Researcher: How does a small helical binder cover exposed aromatic and aliphatic side chains while accommodating the charges around them? That is the problem posed by this site on a DUF4157 domain-containing protein from Chloroflexota.

The target is: MKHSEWREQYFEKVAASSEEGAAAVRFVKEKQVRVGLKRARKSVGAFWVWGRAFYLNKAHYTEESALINPRAWTLFVHETRHLQQGAATAISVYGELDAWQVEFRLLKKLTGHTLKPELEELLSLPLSFNRPVLKRARQLMMRHAGFWYGAWILPLYPIHKEILYWFTRKQFD

The starting 66-residue minibinder is: MTKREKVFEAAMSIYYNLVKDDSALAISLGFIDEDDDEDNDYEFMQKVIIYLGKLFLAVRKFAENN

Modeller: Every structure and binding outcome here is a computational prediction, with no assay behind it.

Researcher: Binder Ser23, in helix 2, has no stable target contact. Does S23K leave binding better or worse?

Modeller: Worse, by prediction. The candidate has no reliable bound arrangement, so contacts cannot explain why.

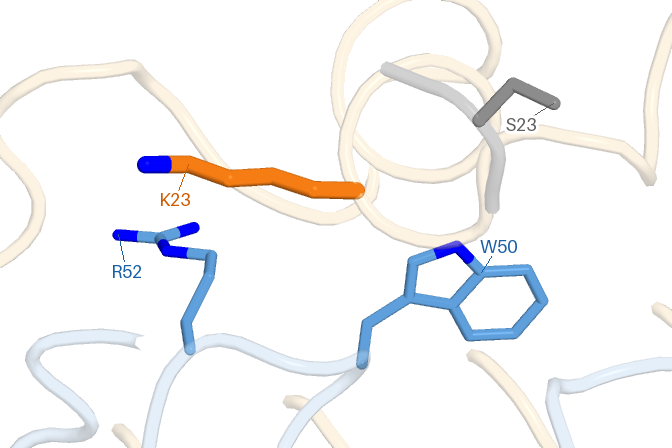
S23K overlaid on the earlier pose near target Trp50 and Arg52, with the old side chain gray, the new orange and target residues blue. These views use one predicted model apiece and draw its polar contacts as dashes; only those that persist from model to model count as bonds in the text.

Researcher: Binder Asp41, in helix 3, touches target Val49 and forms a salt bridge with target Arg52. What is the effect of D41N?

Modeller: Negative, as computed. No dependable pose emerges; losing the charge that pairs with that arginine may be responsible.

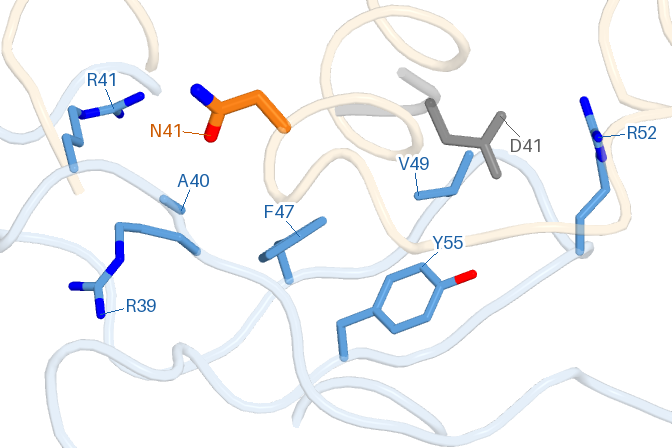
D41N overlaid on the earlier pose, near target Phe47, Val49 and Arg52.

Researcher: In helix 3, binder Ala63 rests against target Trp166 and Phe167, while binder Glu64 grazes target Arg169. Do A63V and E64L together weaken or strengthen binding?

Modeller: They weaken predicted binding and leave the pose uncertain. Crowding or lost charge could contribute. The start remains the best design so far.

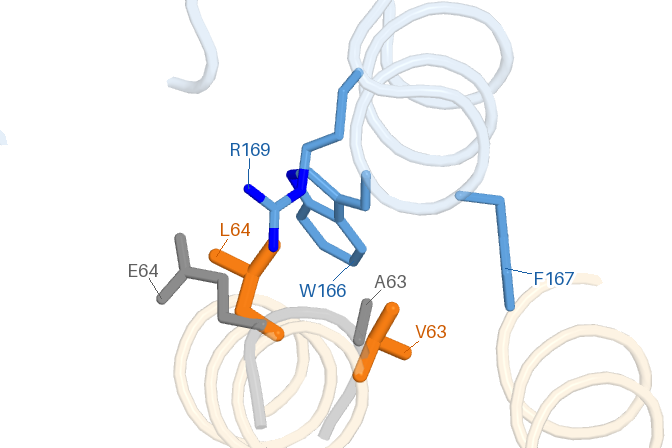
A63V and E64L beside target Trp166, Phe167 and Arg169.

Researcher: Binder Val19, in helix 1, lacks a consistent partner, and the binder's loop residue Ile32 brushes target Arg52. Do V19E and I32R improve recognition?

Modeller: Yes, predicted recognition improves, and both carry forward. Binder Glu19 just reaches target Ala87 and Ala88, while binder Arg32 sits near the like-charged target Arg52. Binder Tyr42 gains packing against target Arg41 and Val44, so the benefit may be indirect.

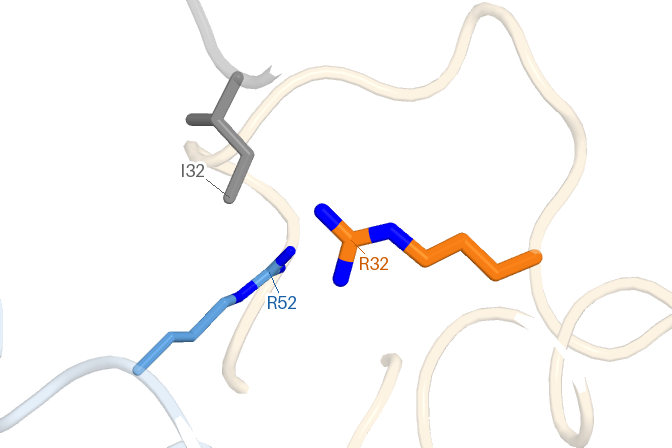
I32R near target Arg52, with the old binder overlaid on the new pose.

Researcher: Help me understand how E64D affects recognition, given binder Glu64's marginal contact with target Arg169.

Modeller: Predicted recognition is essentially the same, so glutamate stays. Aspartate forms a salt bridge with that arginine, but competition from water may limit its value.

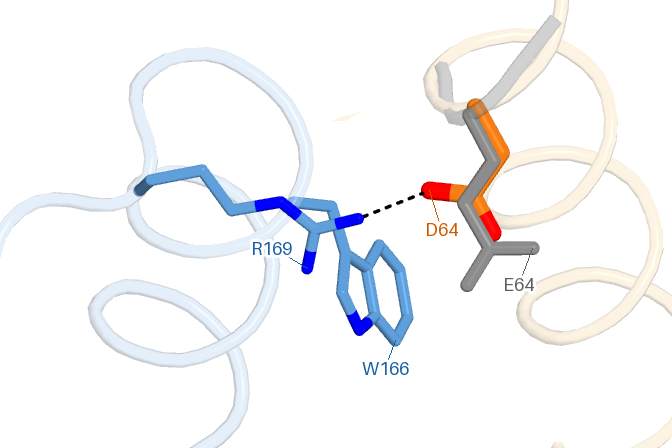
E64D beside target Trp166 and Arg169.

Researcher: In helix 3, binder Leu52 skims target Ile91, and binder Phe56 lies against target Ile163 and Trp166. Is the candidate with L52I and F56I worth pursuing?

Modeller: Yes, it is predicted to bind far better and becomes the best design so far. Binder Ile52 meets target Ile91 and Ile159; binder Ile56 meets target Pro155, Glu162 and Ile163. The isoleucines probably fit this largely nonpolar surface more closely, though neither can be credited alone.

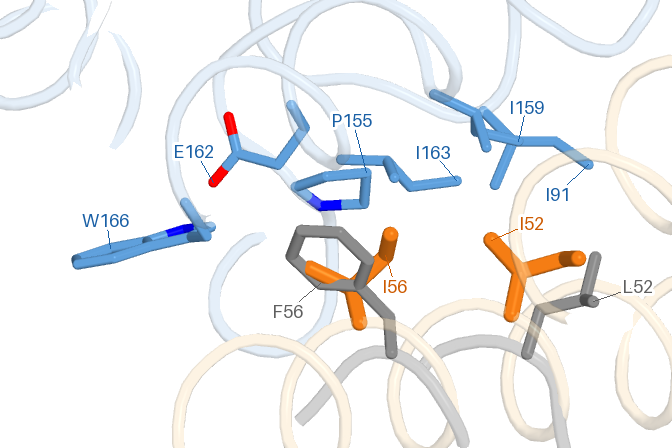
L52I and F56I among target Ile91, Pro155, Ile159, Glu162, Ile163 and Trp166.

Researcher: Binder Leu18, in helix 1, touches target Trp50 and Ala87, with a backbone hydrogen bond to the tryptophan. Tell me whether L18H binds better or worse.

Modeller: Far worse in the prediction, so leucine stays. Histidine holds no lasting contact, suggesting that this position needs a nonpolar side chain.

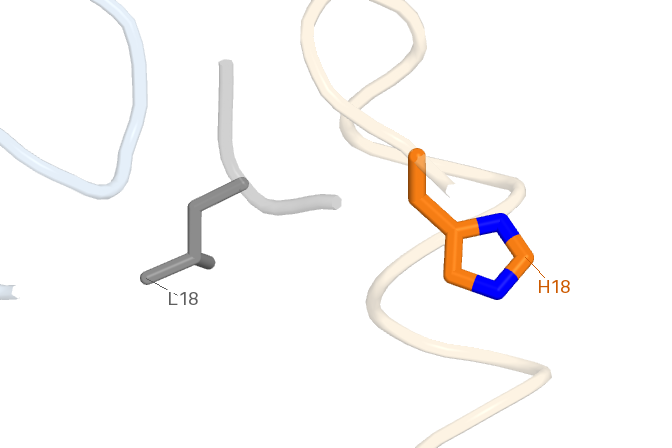
L18H, with the old binder overlaid on the new pose.

Researcher: Binder Asp22, in helix 2, now only brushes target Trp50. What is the effect of D22P?

Modeller: Positive for predicted binding, so it is kept. Proline settles against the tryptophan, and binder Glu38 gains a salt bridge with target Arg34. A rigid nonpolar ring plausibly suits the aromatic surface better than a carboxylate.

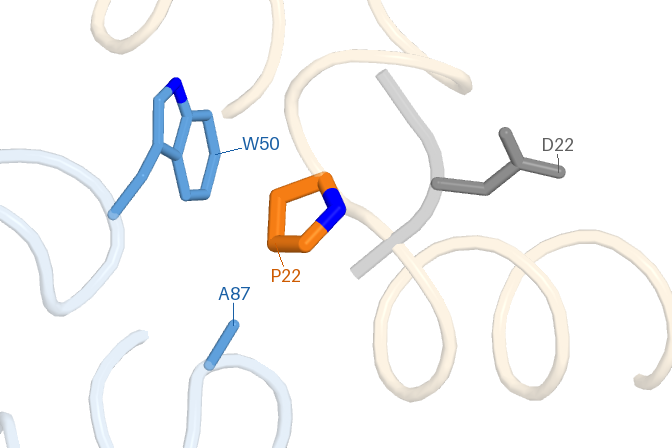
D22P near target Trp50 and Ala87, with the old binder overlaid on the new pose.

Researcher: Does E38D, shortening that helix 3 partner of target Arg34, weaken or strengthen binding?

Modeller: Neither; computed binding is steady, and glutamate stays. Aspartate keeps the salt bridge, so either length apparently serves.

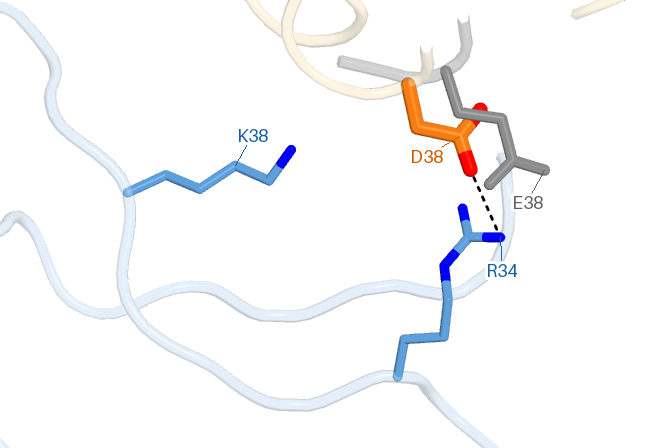
E38D beside target Arg34 and Lys38.

Researcher: Binder Ala11, in helix 1, sits against target Ile163. Does A11M confer improved recognition?

Modeller: No, modelled recognition worsens, and alanine stays. Methionine touches the same residue and gains no partner, perhaps because there is little room for its bulk.

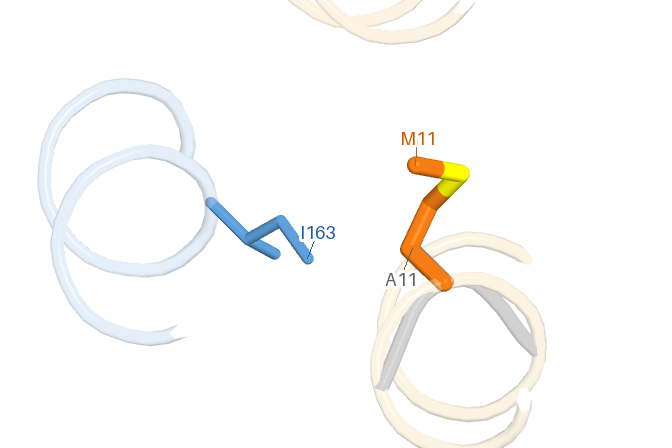
A11M beside target Ile163.

Researcher: Binder Glu19 now rests on target Ala88. I wonder how E19D affects recognition.

Modeller: It looks essentially the same in the prediction, and glutamate is retained. Aspartate loses that contact while binder Ile52 regains one with target Ile91, possibly compensating.

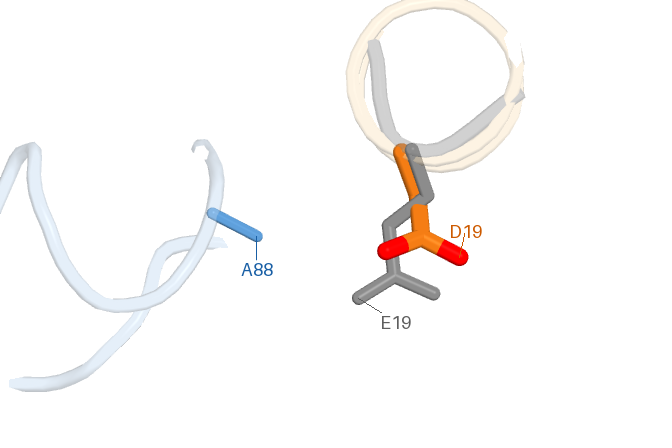
E19D near target Ala88.

Researcher: The binder's loop residue Phe31 has no regular target contact. Is F31L worth pursuing?

Modeller: Not for binding, which is predicted to be unchanged. Leucine also finds no partner, probably because the position lies outside the interface.

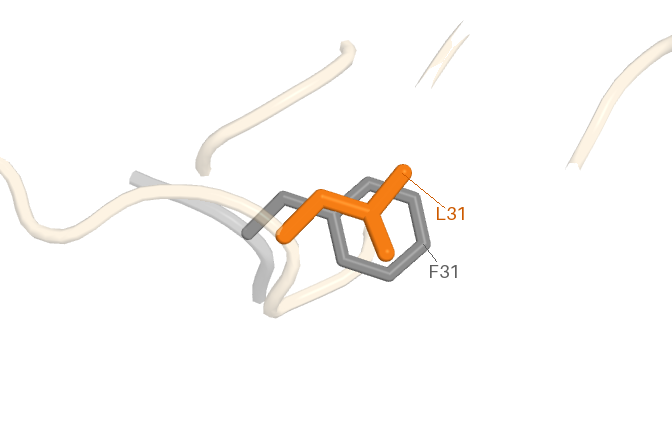
F31L in the binder's loop.

Researcher: In helix 3, binder Asp41 touches target Val49, and binder Gly53 grazes target Ile153. Do D41Y and G53Y leave binding better or worse?

Modeller: Worse, as modelled, so neither is kept. Binder Tyr41 contacts target Phe47 and Val49, and binder Tyr53 contacts target Trp152 and Ile153. Binder Glu38 switches from target Arg34 to target Lys58, hinting that the added bulk shifts the fit.

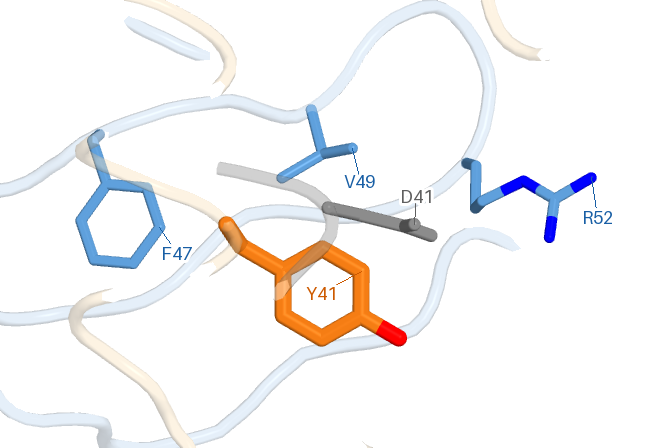
D41Y beside target Phe47, Val49 and Arg52.

Researcher: Binder Pro22 lies against target Trp50. What does P22L do to binding?

Modeller: The predicted effect is negative, so proline stays. Leucine still touches the tryptophan, but contacts elsewhere rearrange, with binder Met45 losing target Val49. Proline's shape or rigidity may matter beyond its nonpolar character.

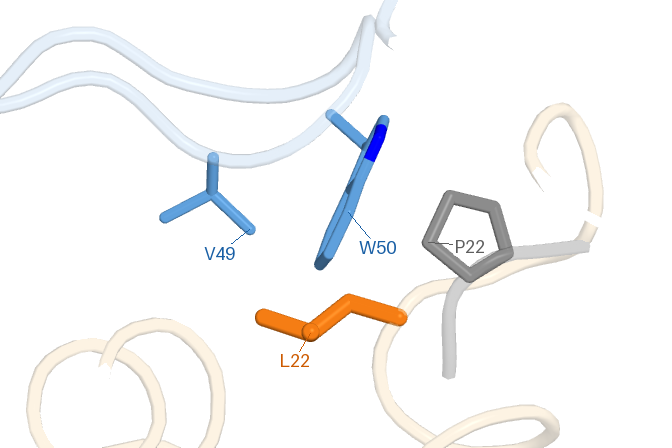
P22L near target Val49 and Trp50, with the old binder overlaid on the new pose.

Researcher: Binder Ala11 meets target Ile163, and binder Ile56 meets target Pro155 and Glu162. Do A11E and I56V weaken or strengthen binding?

Modeller: They are expected to weaken it, and both are dropped. Each new side chain keeps those partners. Glutamate may sit poorly against a hydrophobic neighbor, consistent with A11M also faring worse than alanine, but valine's share is unresolved.

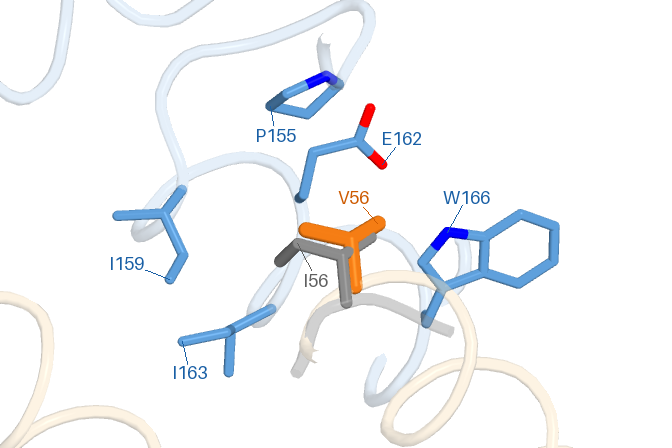
I56V among target Pro155, Ile159, Glu162, Ile163 and Trp166.

Researcher: In helix 3, binder Gln46 skims target Arg41, and binder Ile50 touches target Ile153. Do Q46I and I50L improve recognition?

Modeller: No, predicted recognition is unaffected, and neither carries forward. Both contacts persist, suggesting that these positions tolerate some variation.

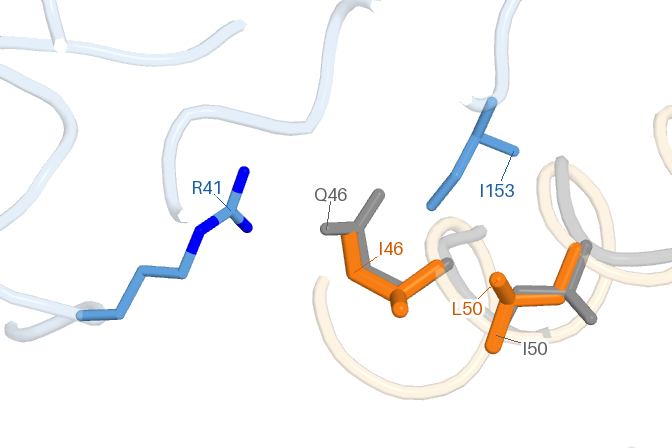
Q46I and I50L near target Arg41 and Ile153.

Researcher: Binder Ser23 now lightly contacts target Trp50 and Arg52. Help me understand the effect of S23K in this setting.

Modeller: Predicted recognition improves, and lysine is kept. It lies against target Trp50 despite the nearby positive charge of target Arg52. Binder Ala26 and Asp41 also gain contact with the tryptophan, the latter adding a hydrogen bond. Since S23K fares worse in the starting design, the intervening substitutions probably position lysine's hydrocarbon stem to reach the ring.

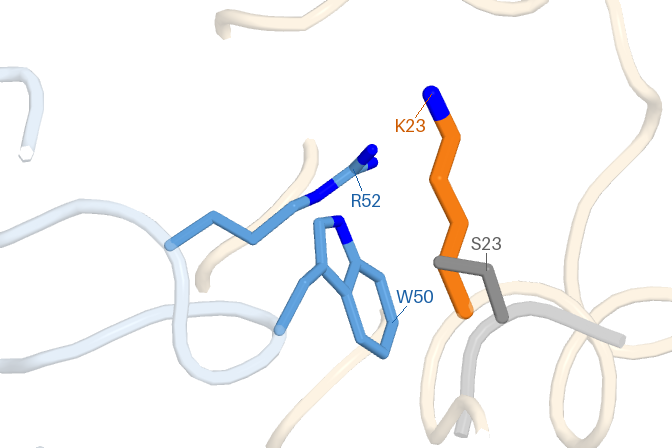
S23K beside target Trp50 and Arg52.

Researcher: Which candidate ranks best overall?

Modeller: The one carrying V19E, D22P, S23K, I32R, L52I and F56I, which has a confidently modelled interface and is predicted to bind far better than the start.

Its sequence is: MTKREKVFEAAMSIYYNLEKDPKALAISLGFRDEDDDEDNDYEFMQKVIIYIGKLILAVRKFAENN

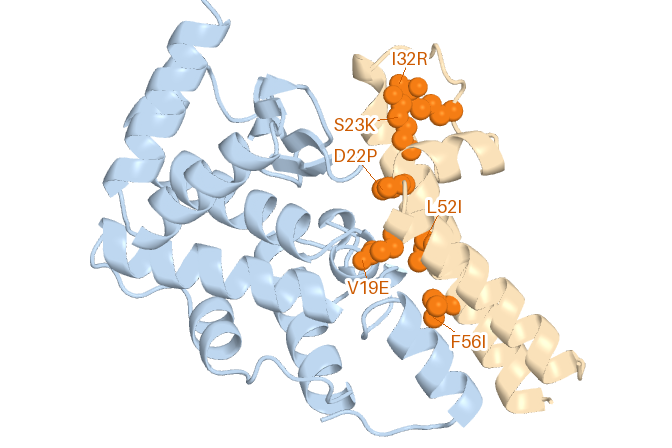
The final complex, with the target pale blue, the binder pale orange and side chains that differ from the start as orange spheres.

Researcher: What does this target want from a binder?

Modeller: The predictions favor close nonpolar packing. Binder Pro22, Lys23, Ala26, Phe44, Met45 and Val48 gather around target Trp50. Binder Leu18 meets target Ala87 and Ile91, while the binder's Ile52 and Ile56, favored as a pair, cover target Ile91, Pro155 and Ile159. Binder Phe8, Ala11, Met12, Val59 and Ala63 line the target helix bearing Ile163, Trp166 and Phe167, with small alanine preferred at binder position 11 and possibly 63.

Among the binder's charged positions, the predictions favor aspartate at 41 and accept either acid at 19, 38 and 64. They disfavor histidine at 18, leucine in place of proline at 22, extra bulk at 11, and paired tyrosines at 41 and 53, even though those add contacts. Lysine at 23 is favored only with the other retained substitutions in place.